Target, a Pyrobaculum signal-transduction protein containing cAMP-binding and CBS domains: MKVKSLASTPAVTAPPETPIREIAAIMVRRRIGLVVLTRSEELVGVISERDIVRAVAQDIDMAKPAETIATRHVVTIDAEADIKEAVALFRRHNIRHLVVVNKGQIYGVLSIRDLVREKELLAGLEEYATVQADALWIVGD

Starting minibinder, 73 residues: SDEVRKVAKKIVKILRKSGIDDLNVFEESDGTFYILYEDKKGNNFIIKVSENEDGDVVVKLYKFSDDDEEESQ

The predicted pose of the binder on its target:
């Protein structure tokens, strides 16, 4: 299955000078965990819920531009890539979202939740288990 | 919930005891946990630990790998 089949499109974008508070408001209104910062349609960075929580803990003024707290090293994936590559990237980079690109342009965003939701819609009951709070067992034996 | 977290921690301990070193744990704001790992054969998995409407802890495993006979991608 290809990344483009599951990605949320189009990506929600904002100018890097957008106040941090407004980015948080966008996240709430759109029910998203990542906003892509663009200048002249070029990727400048991303800002996640985690970035905002960190900024609050550091007493950063929420009126400051989003770029001041944004992640500039953005992990991307090609829209034509296989979904299993996305799982590896989430794990290796310790991230919850990927910026999806197609032909060098921002296409959308892919989250861990997107992958699981699709699997849940298509998977049979045999892949599922229900456990009580004290249950010990899971995969691997 | 507290029970979800306890179960997620037990799962991580089991995976590490079995020799899985390359794993990550993500907690969502609704209390759901995602555990991402690669097994010894290179298969990627996501374990979702959550609470259903009845308050039971539910554990689901999702495997991400090719079929033995790749017809499509």
């Amino acid at each position: 299955m290809k990344v483009k089949s599951l990605a949320s499109t189009p990506a929600v974008t904002a100018p890097p000078e957008t106040p941090i508070r407004e980015i948080a408001a966008i996240m709430v209104r759109r029910r998203i965990g990542l906003v892509v910062l663009t200048r002249s349609e070029e990727l400048v960075g991303v800002i996640s819920e985690r970035d905002i929580v960190r900024a609050v803990a550091q007493d950063i003024d929420m009126a400051k531009p989003a770029e001041t707290i944004a992640t500039r090293h953005v992990v991307t994936i090609d829209a034509e890539a296989d979904i299993k590559e996305a799982v590896a990237l989430f794990r290796r980079h310790n991230i919850r979202h990927l910026v999806v690109v197609n032909k060098g342009q921002i296409y959308g965003v892919l989250s861990i939740r997107d992958l699981v939701r699709e699997k849940e819609l298509l998977a049979g009951l045999e892949e599922y288990a229900t456990v009580q709070a004290d249950a010990l067992w899971i995969v691997g034996d | 919930s507290d029970e979800v977290r306890k179960v997620a921690k037990k799962i991580v301990k089991i995976l590490r005891k079995s020799g899985i070193d390359d794993l990550n744990v993500f907690e969502e704001s609704d209390g759901t946990f995602y555990i991402l790992y690669e097994d010894k054969k290179g298969n990627n998995f996501i374990i979702k630990v959550s609470e259903n409407e009845d308050g039971d802890v539910v554990v689901k495993l999702y495997k991400f790998s090719d079929d033995d006979e790749e017809e499509s991608q």

The site is a largely helical surface of the target, where hydrophobic I83, V87, F90, I112, L115 and V116 lie among charged K84, R91, R96, R113, K119 and E120. The binder meets it mainly with a four-stranded sheet. Every structure and every effect on binding described here comes from computation, not from experiment. Each step makes one or two swaps in the current lead, initially the starting design, and is judged against it.

How would you sum up the effect of F26->E/Q73->E on binding?

Prediction: Essentially unaltered binding. F26, on the binder's first strand, rests against target N94, I95, R96 and I112. Glutamate keeps the last two contacts and adds a salt bridge to target R50, so charge pairing may make up for lost packing. Binder position 73 has no lasting target contact in either form. Neither swap is kept.

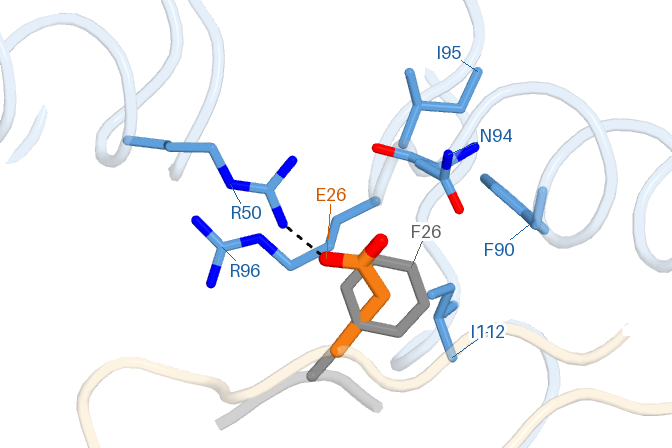
F26->E near target R50, R96 and I112, with the old side chain gray, the new one orange and target residues blue. In every panel, a dashed line is a polar contact in that particular model; a bond that most other predictions lack is treated as absent in the text.

What is the expected binding outcome of S65->P?

Prediction: Probably greatly diminished binding. Binder S65 makes no steady contact with the target, yet the variant cannot be placed with confidence. The serine lies in a loop between F64, which packs extensively on the target, and D66, which pairs with target K84. Proline restricts the backbone and might misalign both neighbours.

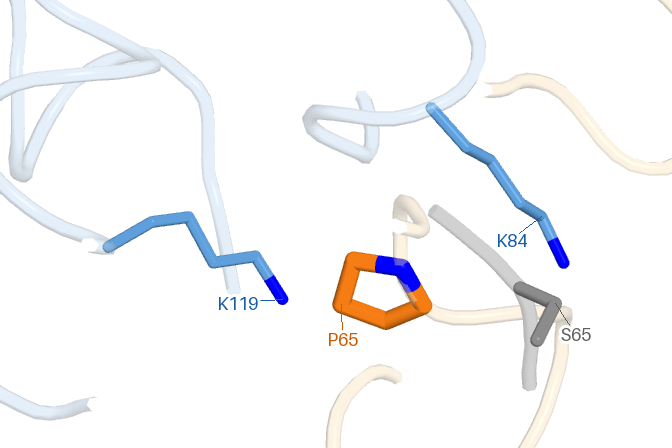
S65->P with target K84 and K119.

Would the N44->E/D56->N variant bind more weakly than the current lead, or more strongly?

Prediction: Much more weakly, most likely. On the binder's third strand, N44 touches target V87 and hydrogen-bonds to R91, while D56 on the fourth only grazes target T130, V131 and Q132. No reliable pose emerges. The old contacts offer no clear explanation, and with two simultaneous swaps we cannot blame either one.

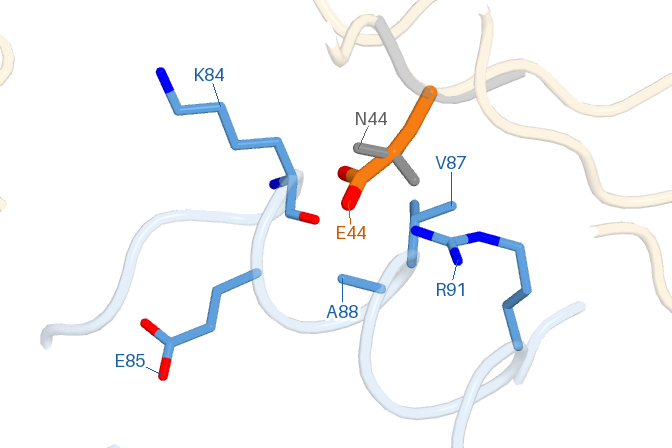
N44->E with target K84, V87, A88 and R91.

Will the target be bound less tightly after E28->R/K60->E?

Prediction: Yes, far less tightly. Binder E28, on the first strand, forms salt bridges with target R96 and R113, and K60, on the fourth, lies against target Y128. Both charges are reversed, and no dependable complex results. An arginine facing two arginines is a plausible cause, though the swap at 60 may contribute.

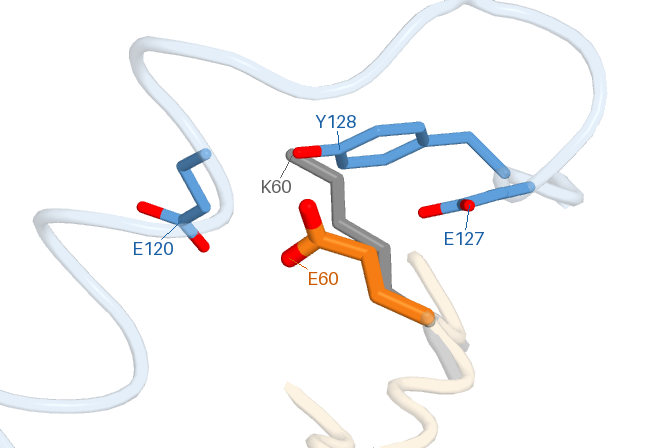
K60->E with target E120, E127 and Y128.

What, in brief, does L61->K do to binding?

Prediction: Sharply reduced binding. Binder L61 has no persistent target contact, so lost contacts cannot explain why the pose becomes uncertain. Side chains alternate along a strand, and since K60 and Y62 face the target, L61 probably faces the binder's own core. A charge there could unsettle the fold.

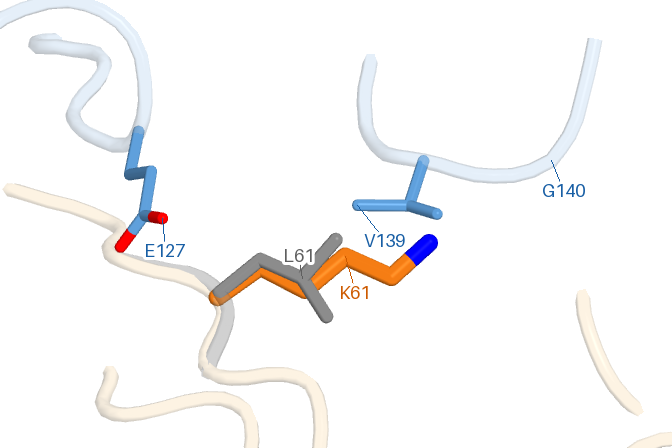
L61->K with target E127, V139 and G140.

What outcome should we expect from E28->V?

Prediction: Probably much poorer binding. Valine suits a strand, but it cannot replace the glutamate's salt bridges to target R96 and R113, and the variant finds no convincing pose. This swap stands alone and adds no positive charge, which suggests that losing the acid is damaging even without repulsion.

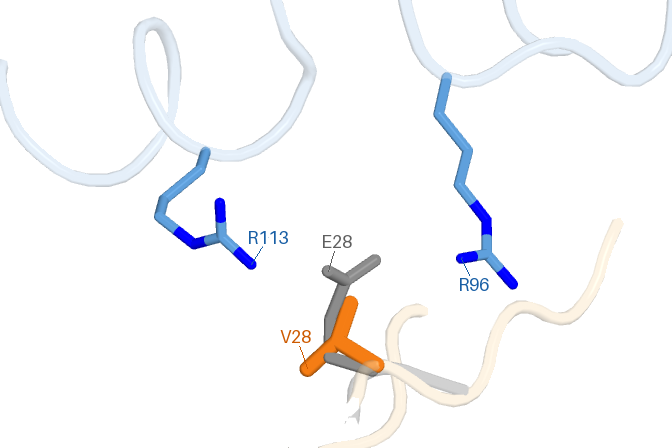
E28->V with target R96 and R113.

Would L36->R weaken the binder's hold or strengthen it?

Prediction: Weaken it, most likely. L36, on the binder's second strand, nestles against target F90, R91 and I112. With arginine, the binding arrangement is left unresolved. The likely difficulty is twofold: a charged group enters a hydrophobic patch, and it does so beside the positive charge of target R91.

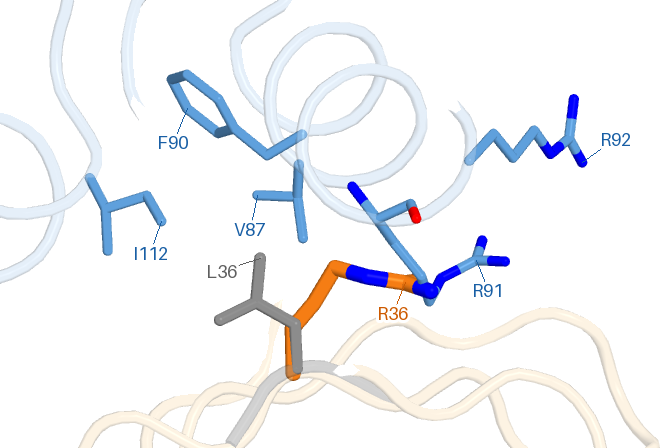
L36->R with target V87, F90, R91 and I112.

Does N24->Y/L36->K loosen the grip on the target?

Prediction: Yes, considerably. Binder N24, on the first strand, lies against target R91 and hydrogen-bonds to its backbone. Tyrosine may be too bulky for that spot, while lysine again puts a positive charge in place of L36. No trustworthy pose is found. The result fits the previous step, although we cannot separate the two swaps.

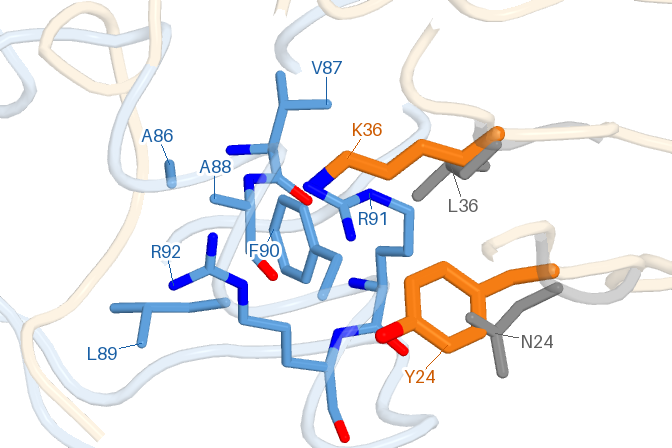
N24->Y/L36->K with target V87, F90, R91 and R92.

How would you summarise the consequence of Y34->F?

Prediction: Enhanced binding. Y34, on the binder's second strand, packs against target I112 and V116. Phenylalanine retains both and also reaches R113. That target arginine now also packs with binder E28 and forms a salt bridge with D30. Removing the hydroxyl plausibly lets the ring settle better on a nonpolar surface. This variant becomes the current lead.

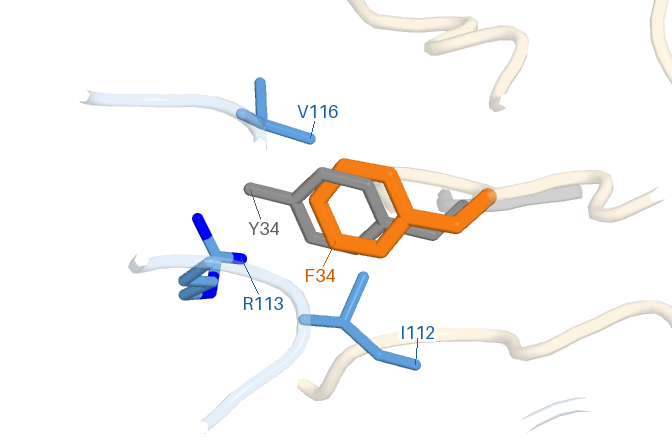
Y34->F with target I112, R113 and V116.

What is the likely result of E38->W/N44->D?

Prediction: Probably severely diminished binding. Both binder residues engage target R91, E38 through a salt bridge from the second strand and N44 through a hydrogen bond. The variant has no well-defined pose. Tryptophan removes a charge partner and adds bulk, and aspartate may be too short to compensate, but their separate effects are unknown.

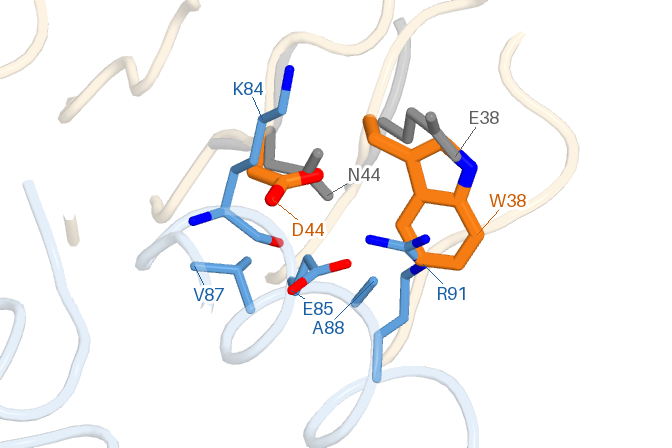
E38->W/N44->D with target K84, V87 and R91.

Would the L61->I variant bind more weakly or more strongly?

Prediction: Probably neither; roughly equally. Like leucine, isoleucine stays clear of the target, and the one change elsewhere is that binder F26 loses a contact with target F90. Set beside the lysine result, this supports the idea that position 61 needs a hydrophobic side chain for the binder's own fold. The current lead stays.

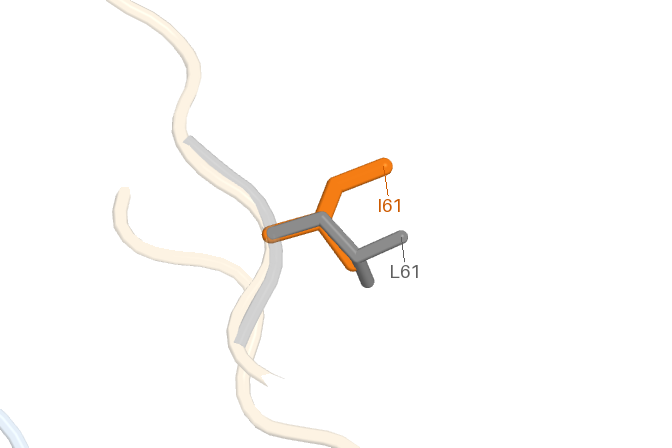
L61->I, with no target residue close enough to be drawn.

Will binding be less tight after Y62->R?

Prediction: Yes, less tight. On the binder's fourth strand, Y62 lies across target V116, K119 and E120 and hydrogen-bonds to E120. Arginine makes a salt bridge with E120, touches target M1 and hydrogen-bonds to the backbone of L115. But the pose shifts. Although some contacts appear elsewhere, binder D22, F26 and L36 lose packing on target R91, F90 and V87, respectively. The new bonds apparently do not repay the loss of the ring.

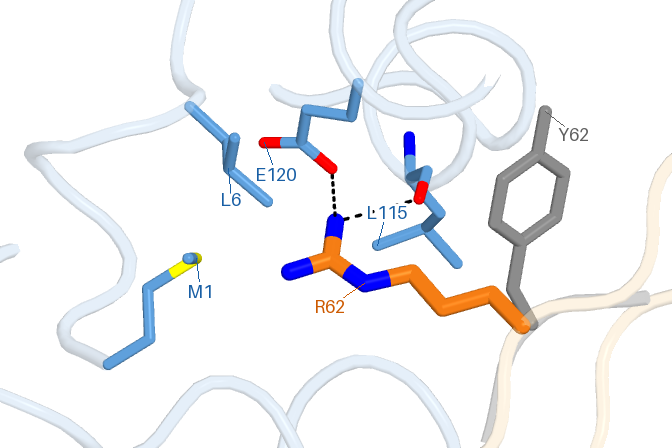
Y62->R with target M1, L115 and E120.

In short, what does N24->S/N44->E mean for binding?

Prediction: Enhanced binding. Serine at binder position 24 keeps the packing and backbone hydrogen bond with target R91, while giving up a hydrogen bond to N94. Glutamate at 44 turns a hydrogen bond with R91 into a salt bridge and extends its packing from target V87 to K84 and A88. Binder E38 now also packs on R91, and the backbone of G42 bonds to K84, though F26 loses touch with target F90.

An acid suits this basic surroundings, but N44->E also appeared in the poorly performing pair with D56->N. Its value may depend on context, and neither swap here earns sole credit. Both enter the current lead.

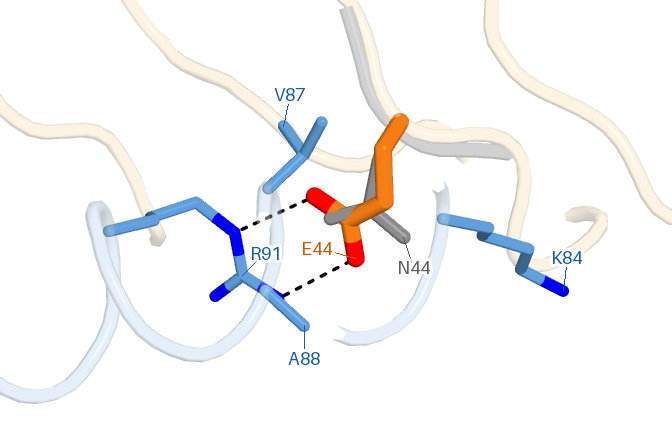
N44->E with target K84, V87, A88 and R91.

What do you expect from Y37->D/Y62->R?

Prediction: Probably greatly diminished binding. Binder position 37, on the second strand, only brushes target R91 before and after. R62 again trades the ring's packing on target V116 and K119 for contacts with M1, L115 and E120, and the pose moves. Despite new contacts elsewhere, binder S24 loses its hydrogen bond to target R91, E28 its salt bridge to R113, and L36 its contact with F90. Aspartate may add to the damage by disturbing the sheet.

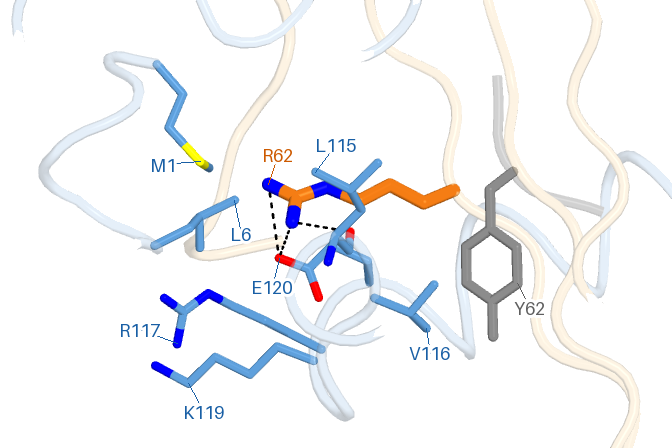
Y62->R with target M1, L115, V116, K119 and E120.

Would F34->P make for a weaker binder than the current lead, or a stronger one?

Prediction: Far weaker, most likely. The binder's phenylalanine covers target I112, R113 and V116, whereas proline reaches only I112. Proline also lacks the backbone NH used in strand pairing, so it probably costs both packing area and regular sheet structure.

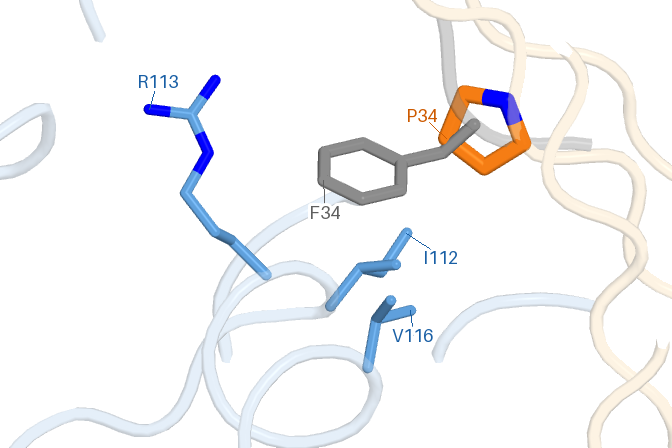
F34->P with target I112, R113 and V116.

Will the target be held less tightly after S18->T/F34->P?

Prediction: Yes, much less tightly. S18, in the binder's helix, has no regular contact with the target, while F34 is the ring we have just examined. This time no credible pose is obtained. Proline alone was already very costly, so it is the likely cause, and threonine brings no evident rescue.

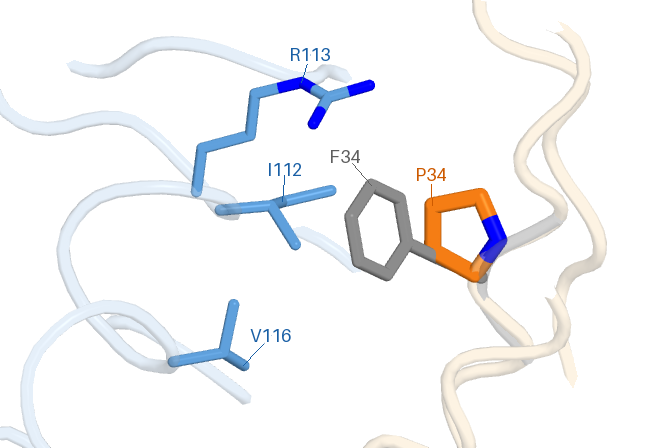
F34->P with target I112, R113 and V116.

How would you describe the effect of S29->L/Y62->F?

Prediction: Enhanced binding. In a binder loop, S29 has no stable target contact, and leucine just skims target R50 and V53. At 62, phenylalanine keeps the packing on target V116 and K119 and adds E120, with which binder K60 gains a salt bridge. Binder D67 hydrogen-bonds to the backbone of target M1, but also approaches the like-charged D82. Binder I46 loses contact with target L115, and K63 loses its backbone bond to K119.

The ring seems more important than its hydroxyl, although leucine may share the credit. Both swaps join the current lead.

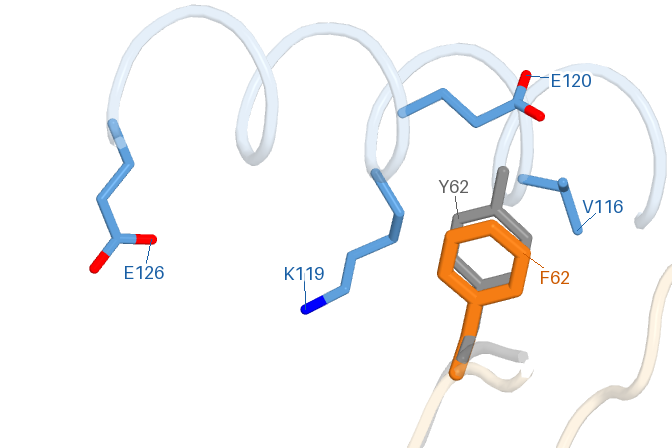
Y62->F with target V116, K119 and E120.

What binding outcome is expected for I14->L/L61->I?

Prediction: Probably unchanged binding. Neither position 14, in the binder's helix, nor position 61 contacts the target steadily, before or after. Binder L29 gains packing on target V53, and K48 on target E120, without a clear benefit. Both swaps preserve size and hydrophobicity, which may be why they are tolerated. Neither is carried forward.

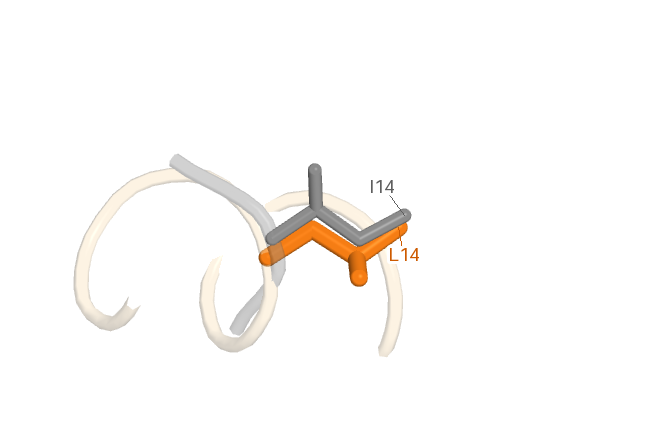
I14->L, with no target residue near enough to be shown.

The best design overall carries N24->S/S29->L/Y34->F/N44->E/Y62->F. It has a confidently modelled interface and is predicted to bind far better than the starting design.

Final sequence: SDEVRKVAKKIVKILRKSGIDDLSVFEELDGTFFILYEDKKGNEFIIKVSENEDGDVVVKLFKFSDDDEEESQ

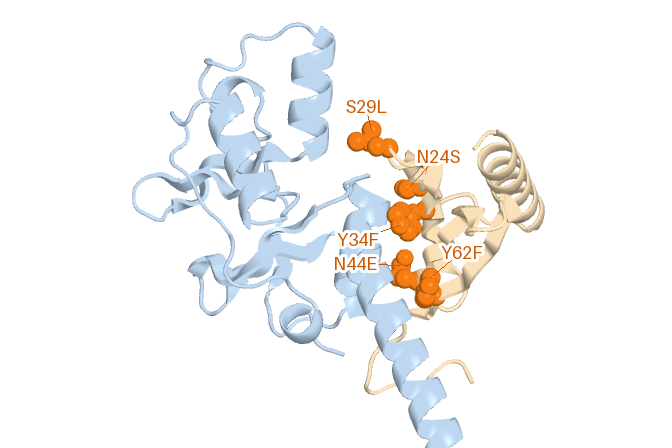
The final complex, with the target pale blue, the binder pale orange and the side chains that differ from the start as orange spheres.

So what does this target want from a binder? The predictions favor a hydrophobic sheet face, with binder F34, L36, I46, F62 and F64 covering the target's surface around V87, F90, I112, L115 and V116. Phenylalanine is preferred to tyrosine at 34, and also serves well at 62, where it was tested alongside L29. Binder position 26 appears more flexible, accepting either a ring or a glutamate.

Around that face, the predictions favor complementary charges. Binder D22, E38 and E44 surround target R91, whose backbone bonds to the small polar S24. An acid at binder position 28 pairs with target R96, D66 with target K84, and K48 and K60 with target E120.

They argue against removing the acid at 28, placing a positive charge at 36, 61 or 62, or introducing proline at 34 or 65. Positions 61 and 65 show that even a binder residue with no steady target contact can matter, probably by holding its neighbours in place.